# Antibody contacts on an RHS repeat protein

The target was an RHS repeat protein from Chloroflexota.

Target sequence: MRVDVKPLTHWVIYKGYTVRFTRRSPQRTEGVLTTPEGVQVRFTYDASNRIITLPNERIRIDEYGWEVERMPYEPSNDT

Starting Fv, with heavy chain (HC) and light chain (LC) each numbered sequentially: VH: QVQLQQWGAGLLKPSETLSLTCGVYGESIKRSFLSWVRQPPGKRLEWIGEIDPNGITNYHPSLKSRVTISLDMSKNQFSLNLTSVTAADTAVYFCARESFELRPGLDPWGQGTLVTVSS VL: DIQMTQSPSFVSASVGDRVTITCRASQGIESRLAWYQQKPGKAPKLVIYAASKLLSGVPSRFSGSGSGTEFTLTISSLQPEDFATYYCQHEFDESSFGQGTKLEIK

Backbone model:
Amino acid sequence: MRVDVKPLTHWVIYKGYTVRFTRRSPQRTEGVLTTPEGVQVRFTYDASNRIITLPNERIRIDEYGWEVERMPYEPSNDT
Amino acid sequence: QVQLQQWGAGLLKPSETLSLTCGVYGESIKRSFLSWVRQPPGKRLEWIGEIDPNGITNYHPSLKSRVTISLDMSKNQFSLNLTSVTAADTAVYFCARESFELRPGLDPWGQGTLVTVSS
Amino acid sequence: DIQMTQSPSFVSASVGDRVTITCRASQGIESRLAWYQQKPGKAPKLVIYAASKLLSGVPSRFSGSGSGTEFTLTISSLQPEDFATYYCQHEFDESSFGQGTKLEIK
């Protein structure tokens, strides 16, 4: 299955962020978001389940990029 | 209403670079995915590629080595460059826009530019 | 690459007829499909987006259905202005179009 990042792009733009990708692959897109305030946040995105992983939470988005669910996240448990 | 108008040279020699520009009116290009599509005479539509507001591009694999799509935020325009053209690149070229909310689907389209690559 | 196959390639029909055009994808594409109408010498016009959603301003006689790998465009009662070539397009990562279906008056 090819990587579809349009849901992520819509979500990024809708939040007012900008993005710099550091890696793009079907199961793992990585990069840095910059908020409107200039704060930089590392993220990963998995296009197969449309989950955005941030330092303290995971966000599931639908095929249009709208948030469906927010979940707590602890990176140390995921290593 | 959003409108797209396109321009650029329509007659090229082999090995030259095709260069087209599309102006977007009635909407900021910061809010859209922007695409180029071509249609060889009598043949199907062929997707060339797209660019998002962050400058991230996606190109058809068969054209990726020769194609560049670029944004000009200050003029609300985007462009297509296709290098090393041959007769196989003769087609009507269209720019098109895709909104974030009404997707997938390209609306509106530019008027089209016939590009002919001579022998 | 995801291949899009339209059928039929050609339809001869009369005003008032019901016409169905099918588009099949070589892999699942969810609902990431659009339908376009194109008349000679003109740019395509979007009719249906997201497989089944009618673009504002398009007559309600047009409808789209399907998901996954099989999609249809239906015109419930043809009008003279509906004679055109119709294309499907997927947008899963890269994009491609079907080969088109030319709808002509009988």

All structures here were computed, and each reported effect rests on a model's assessment of the interface rather than on measurement.

## The target's helix and neighbouring loops

HC F33H, in CDR-H1, drew a prediction of essentially unchanged binding. Phenylalanine had packed on K6 and T9 of the target helix. Histidine kept K6, reached H10 and hydrogen-bonded to T9, while HC D52 lost its own bond to T9. The exchange may have evened out, and F33 stayed.

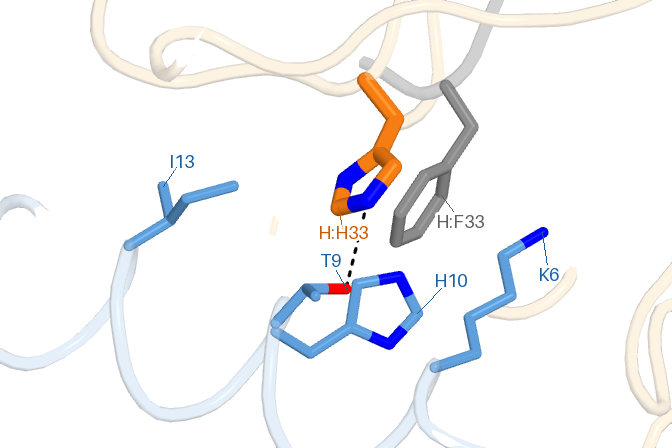
HC F33H beside target K6, T9, H10 and I13, with the old side chain gray, the new one orange and target residues blue. Dashes in these pictures mark polar contacts in a single prediction; the text follows the consensus of the predictions, so the two can differ.

Set against the baseline, LC R32G was predicted to bind far more weakly. This CDR-L1 arginine had formed a salt bridge with target D4, and without it the model could not place the antibody reliably. That bridge probably outweighed any repulsion from nearby target R50, though glycine may also have loosened the loop.

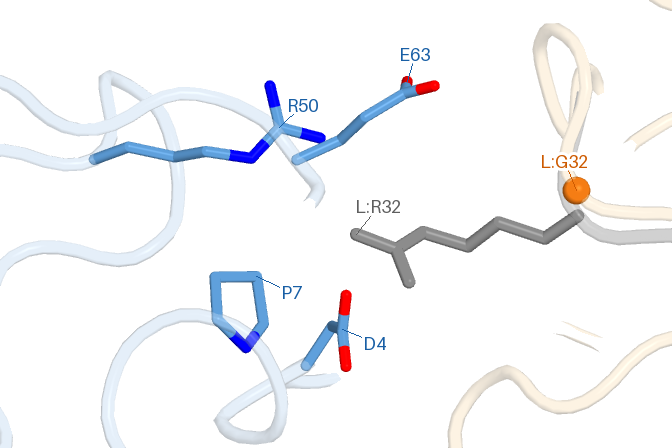
LC R32G overlaid on the baseline pose, with target D4, P7, R50 and E63.

For HC N54D with HC R103H, computed binding was weaker. In CDR-H2, N54 had rested on target V19. In CDR-H3, R103 had packed on target K6 and Y64 and hydrogen-bonded to the backbone of E63 and Y64. The variant's pose was uncertain, so a charge beside valine and a shorter reach at 103 were both possible causes.

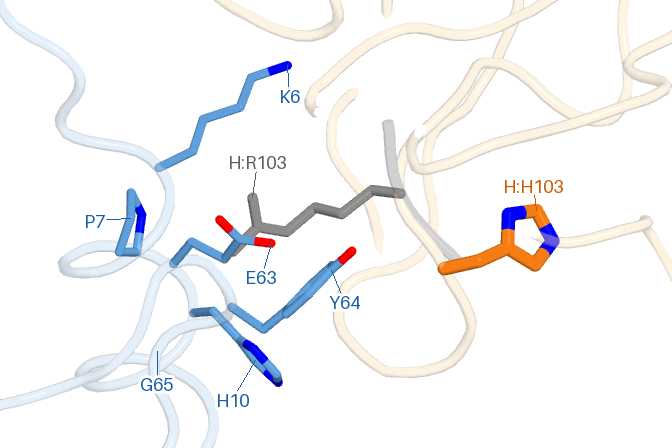
HC R103H overlaid on the baseline pose, near target K6, H10, E63 and Y64.

The prediction for HC D52W was a steep fall in binding. The small CDR-H2 aspartate had hydrogen-bonded to target T9, whereas tryptophan yielded no dependable complex. Since the F33H variant had tolerated losing that bond, crowding against the helix seemed the likelier explanation.

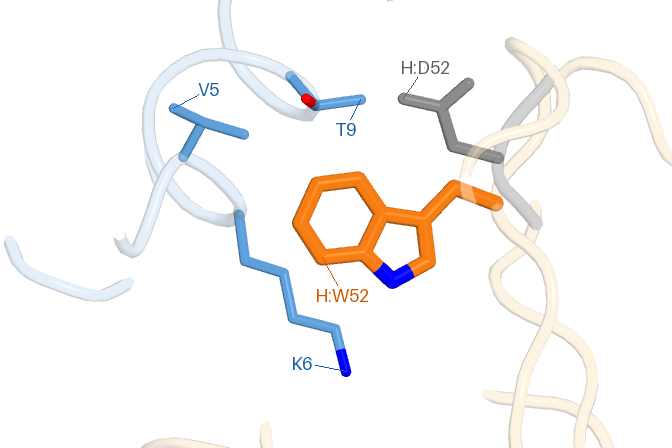
HC D52W with target V5, K6 and T9.

## CDR-L3 and CDR-H2

LC F92N was indistinguishable from the baseline in predicted binding. The CDR-L3 phenylalanine had only grazed target R2, and asparagine settled against D4 instead. Hydrogen bonds elsewhere were both gained and lost. The ring apparently contributed little, and the mutation was not kept.

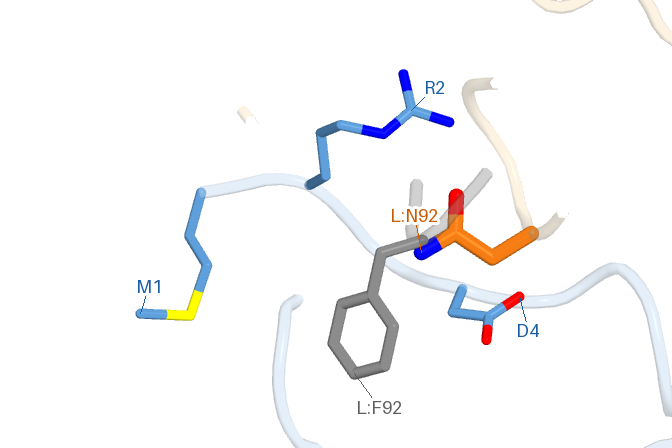
LC F92N with target M1, R2 and D4.

Computed binding tightened with HC N54L. Where asparagine had touched only target V19, leucine packed on T9, V12 and I13 of the helix and on V19 and F21 of the adjoining strand. This largely nonpolar patch plausibly suited a side chain that could be buried without needing hydrogen-bond partners. The variant became the baseline.

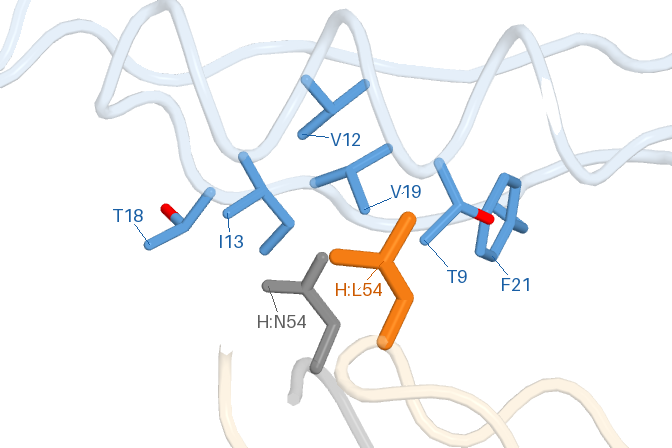
HC N54L among target T9, V12, I13, T18, V19 and F21.

## CDR-H3 and the surroundings of target K6

HC L102P was predicted to reduce binding. The CDR-H3 leucine had made no consistent target contact, while proline packed on target Y64 and W66. However, neighbouring HC R103 lost its packing on Y64. Proline restricts the backbone and may have reshaped the loop, a reminder that new contacts can come at a cost.

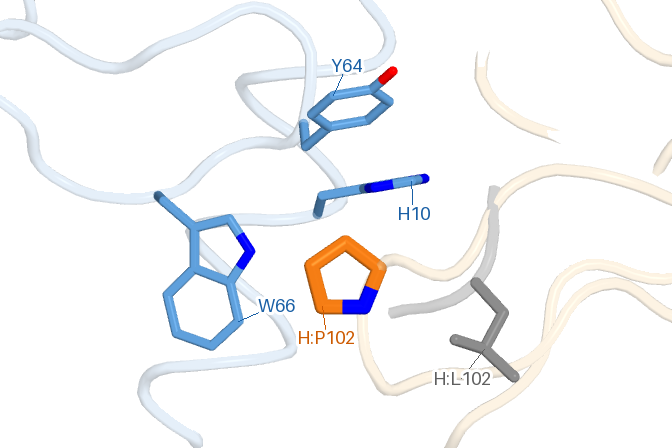
HC L102P with target H10, Y64 and W66, the baseline antibody overlaid on the variant's pose.

Compared with the baseline, HC F33L with HC D52Y was expected to bind much less well. Both original residues had touched target T9, with F33 also covering K6, and no convincing arrangement emerged without them. Tyrosine may have crowded position 52 as tryptophan seemed to, but the leucine's share could not be separated.

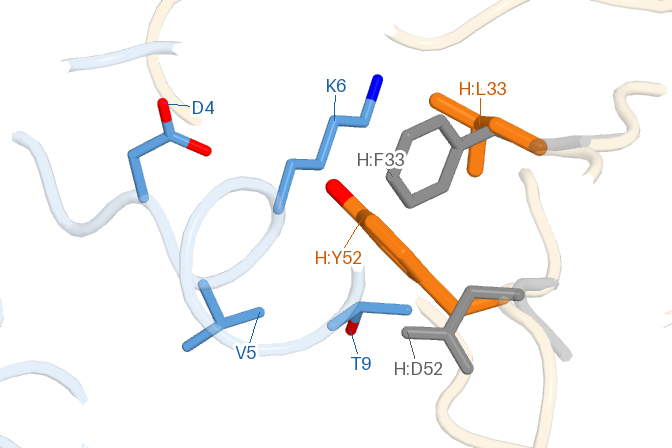
HC F33L and HC D52Y overlaid on the baseline pose, with target D4, V5, K6 and T9.

For HC R103L, the model gave weaker binding. Leucine still packed on target Y64, but the side-chain hydrogen bond to the E63 backbone disappeared, as did the bond from the antibody's main chain to Y64. Packing alone was apparently insufficient here, where arginine offers both length and hydrogen-bond donors.

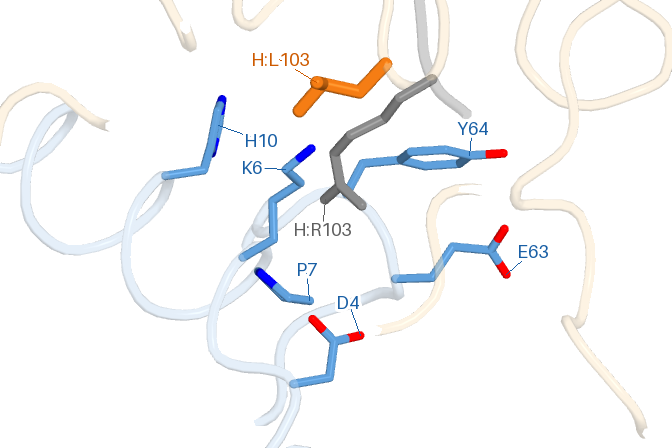
HC R103L near target K6, H10, E63 and Y64.

Pairing HC F33I with LC E91M lowered predicted binding. Isoleucine touched target H10 in place of K6 and T9. In CDR-L3, methionine replaced a salt bridge to target K6 with a main-chain hydrogen bond. A new bridge between LC D93 and target R2 did not make up the difference. Both mutations removed side-chain contacts with K6, a plausible shared cause.

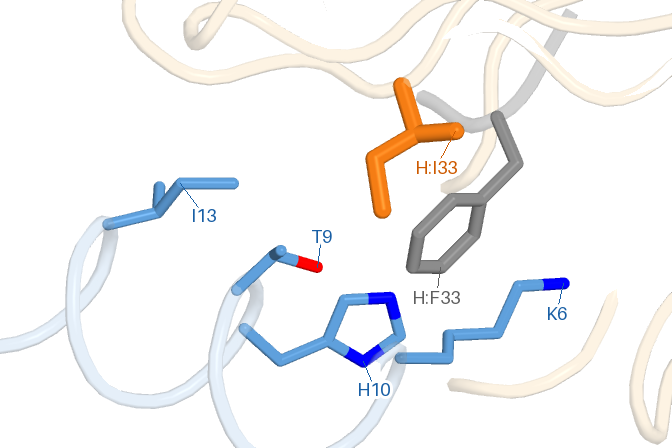
HC F33I with target K6, T9, H10 and I13.

## The target's helix and strand face

HC L54R with LC F92Y fell far below the baseline in modelled binding. No trustworthy pose was found. L54 had filled the nonpolar patch around target V12, I13 and V19, while F92 had merely brushed R2. Putting a charge in that patch was the stronger suspect, although neither mutation was tested alone.

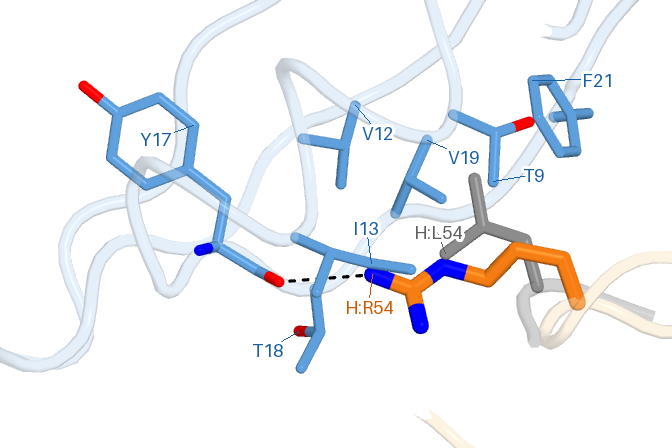
HC L54R among target V12, I13, V19 and F21.

Computed binding was much weaker for HC F100Y. This CDR-H3 phenylalanine had packed on target H10 and I13, and adding just a hydroxyl left the model unable to settle on a complex. The ring may have occupied a snug site with no room or partner for a polar tip.

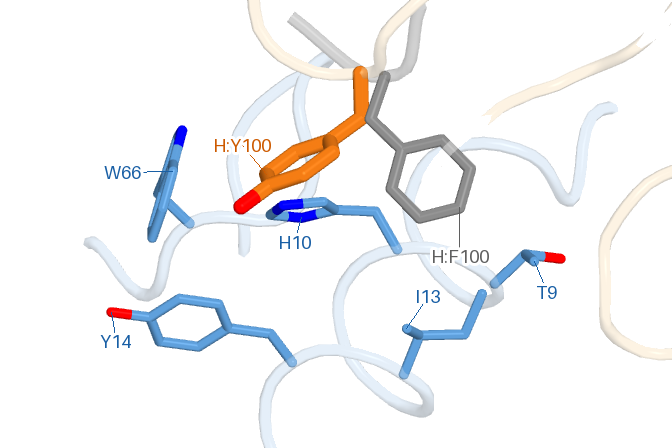
HC F100Y with target H10, I13, Y14 and W66.

The call on HC F33E with HC I56N was a large predicted loss of binding. F33 had lain on target K6 and T9, and I56, in CDR-H2, on V5 and F21. The variant had no reliable pose. Both mutations traded nonpolar packing surface for polar groups, and any attraction between glutamate and K6 seemingly failed to compensate.

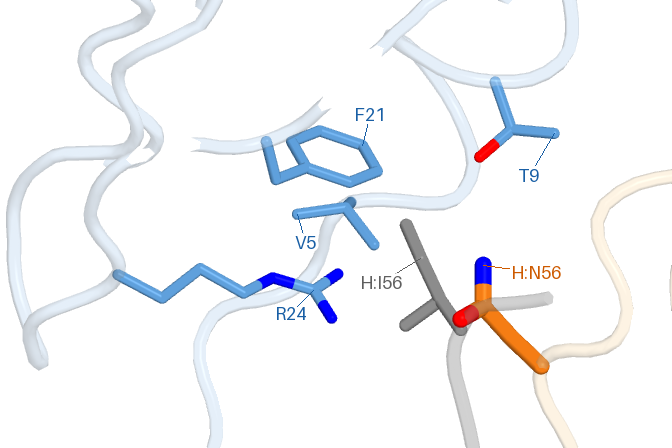
HC I56N with target V5, T9, F21 and R24.

## The target's N-terminus and Y64 loop

Against the baseline, HC R103P showed inferior predicted binding. Arginine's contacts with target E63 and Y64 vanished, and proline made no lasting replacements. LC E91 also lost its salt bridge to target K6. Proline has neither a backbone NH nor a polar side chain to donate hydrogen bonds, and the disturbance appeared to spread beyond its own site.

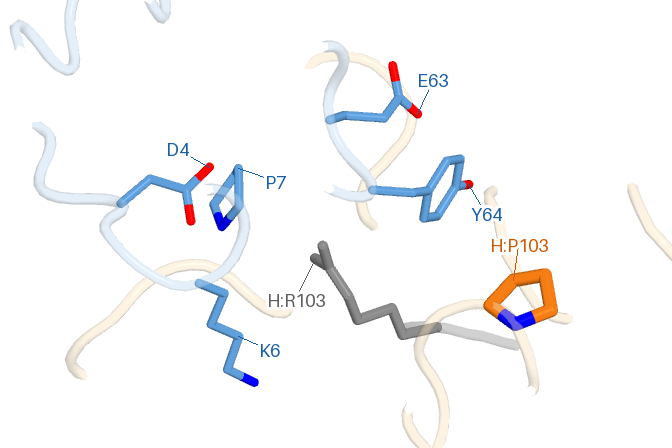
HC R103P near target D4, K6, E63 and Y64.

For HC P53S with LC D93L, computed binding was much tighter. In CDR-H2, proline had packed on target I13, which serine only skimmed. In CDR-L3, aspartate had lacked a stable contact, whereas leucine packed on target R2 and D4. Elsewhere, HC R31 gained a hydrogen bond to the target Y14 backbone, HC D52 shifted from T9 to I13, and HC L54 left V19.

Leucine may have added packing while removing a negative charge near target D4, and serine may have let CDR-H2 resettle. Neither could be credited alone, and both entered the baseline.

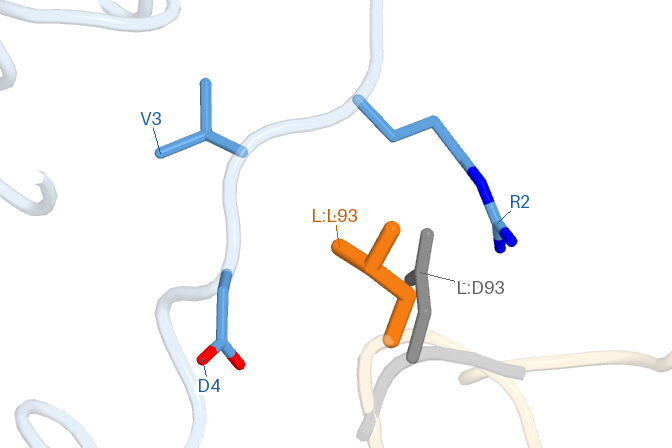
LC D93L with target R2, V3 and D4, the previous baseline overlaid on the variant's pose.

HC R103A was predicted to weaken binding. In the new baseline, arginine had hydrogen-bonded to target H10 and the Y64 backbone and packed on Y64, while alanine scarcely reached Y64. Those contacts seemed worth more than relief from the like charge of nearby target K6, so R103 stayed.

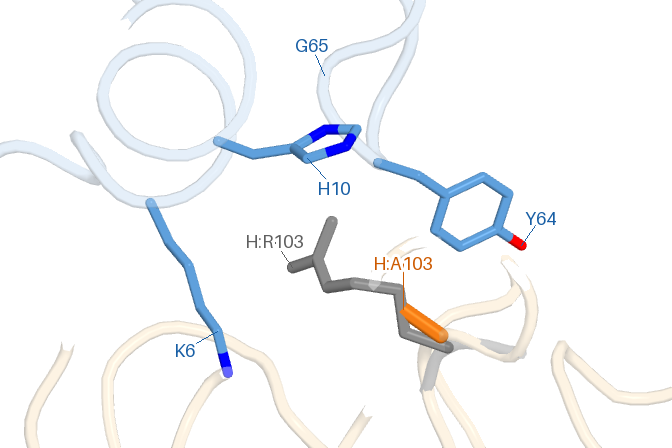
HC R103A with target K6, H10, Y64 and G65.

## The assembled interface

The best design carried HC P53S, HC N54L and LC D93L. It had a confidently modelled interface and was predicted to bind far better than the starting antibody.

Final sequence: VH: QVQLQQWGAGLLKPSETLSLTCGVYGESIKRSFLSWVRQPPGKRLEWIGEIDSLGITNYHPSLKSRVTISLDMSKNQFSLNLTSVTAADTAVYFCARESFELRPGLDPWGQGTLVTVSS VL: DIQMTQSPSFVSASVGDRVTITCRASQGIESRLAWYQQKPGKAPKLVIYAASKLLSGVPSRFSGSGSGTEFTLTISSLQPEDFATYYCQHEFLESSFGQGTKLEIK

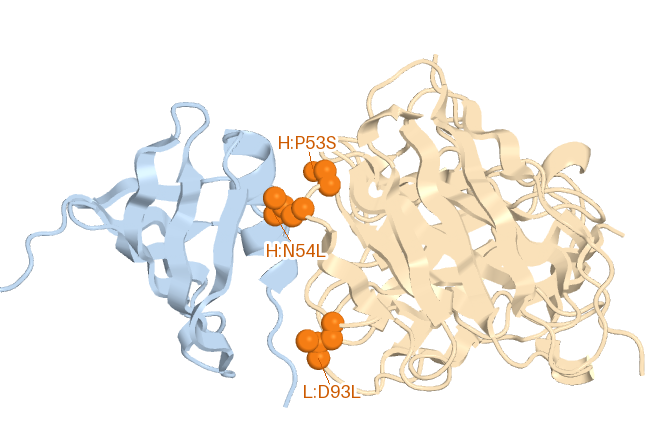
The final complex, with the target pale blue, the antibody pale orange and the mutated side chains as orange spheres.

For this target, the predictions favored nonpolar packing along the helix and strand: leucine at HC 54 against V12 and I13, phenylalanine at HC 100 against H10 and I13, and isoleucine at HC 56 against F21. HC 33 accepted either phenylalanine or histidine over K6 and T9.

Around that surface, the favored design paired opposite charges. HC E50, HC E98 and LC E91 met target K6, while LC R32 met D4, LC E30 met R50 and LC E94 met R2, though only R32 was mutated alone. HC 103 was best left as arginine, reaching the target's Y64 loop, and serine at HC 53 with leucine at LC 93 was favored as a pair.

The predictions argued against bulky aromatics at HC 52, a hydroxyl on HC F100, proline at HC 102, and shortening HC R103 or LC R32. Less certainly, because these came only in pairs, they also disfavored charge at HC 54, a polar residue at HC 56 and giving up side-chain contacts with target K6.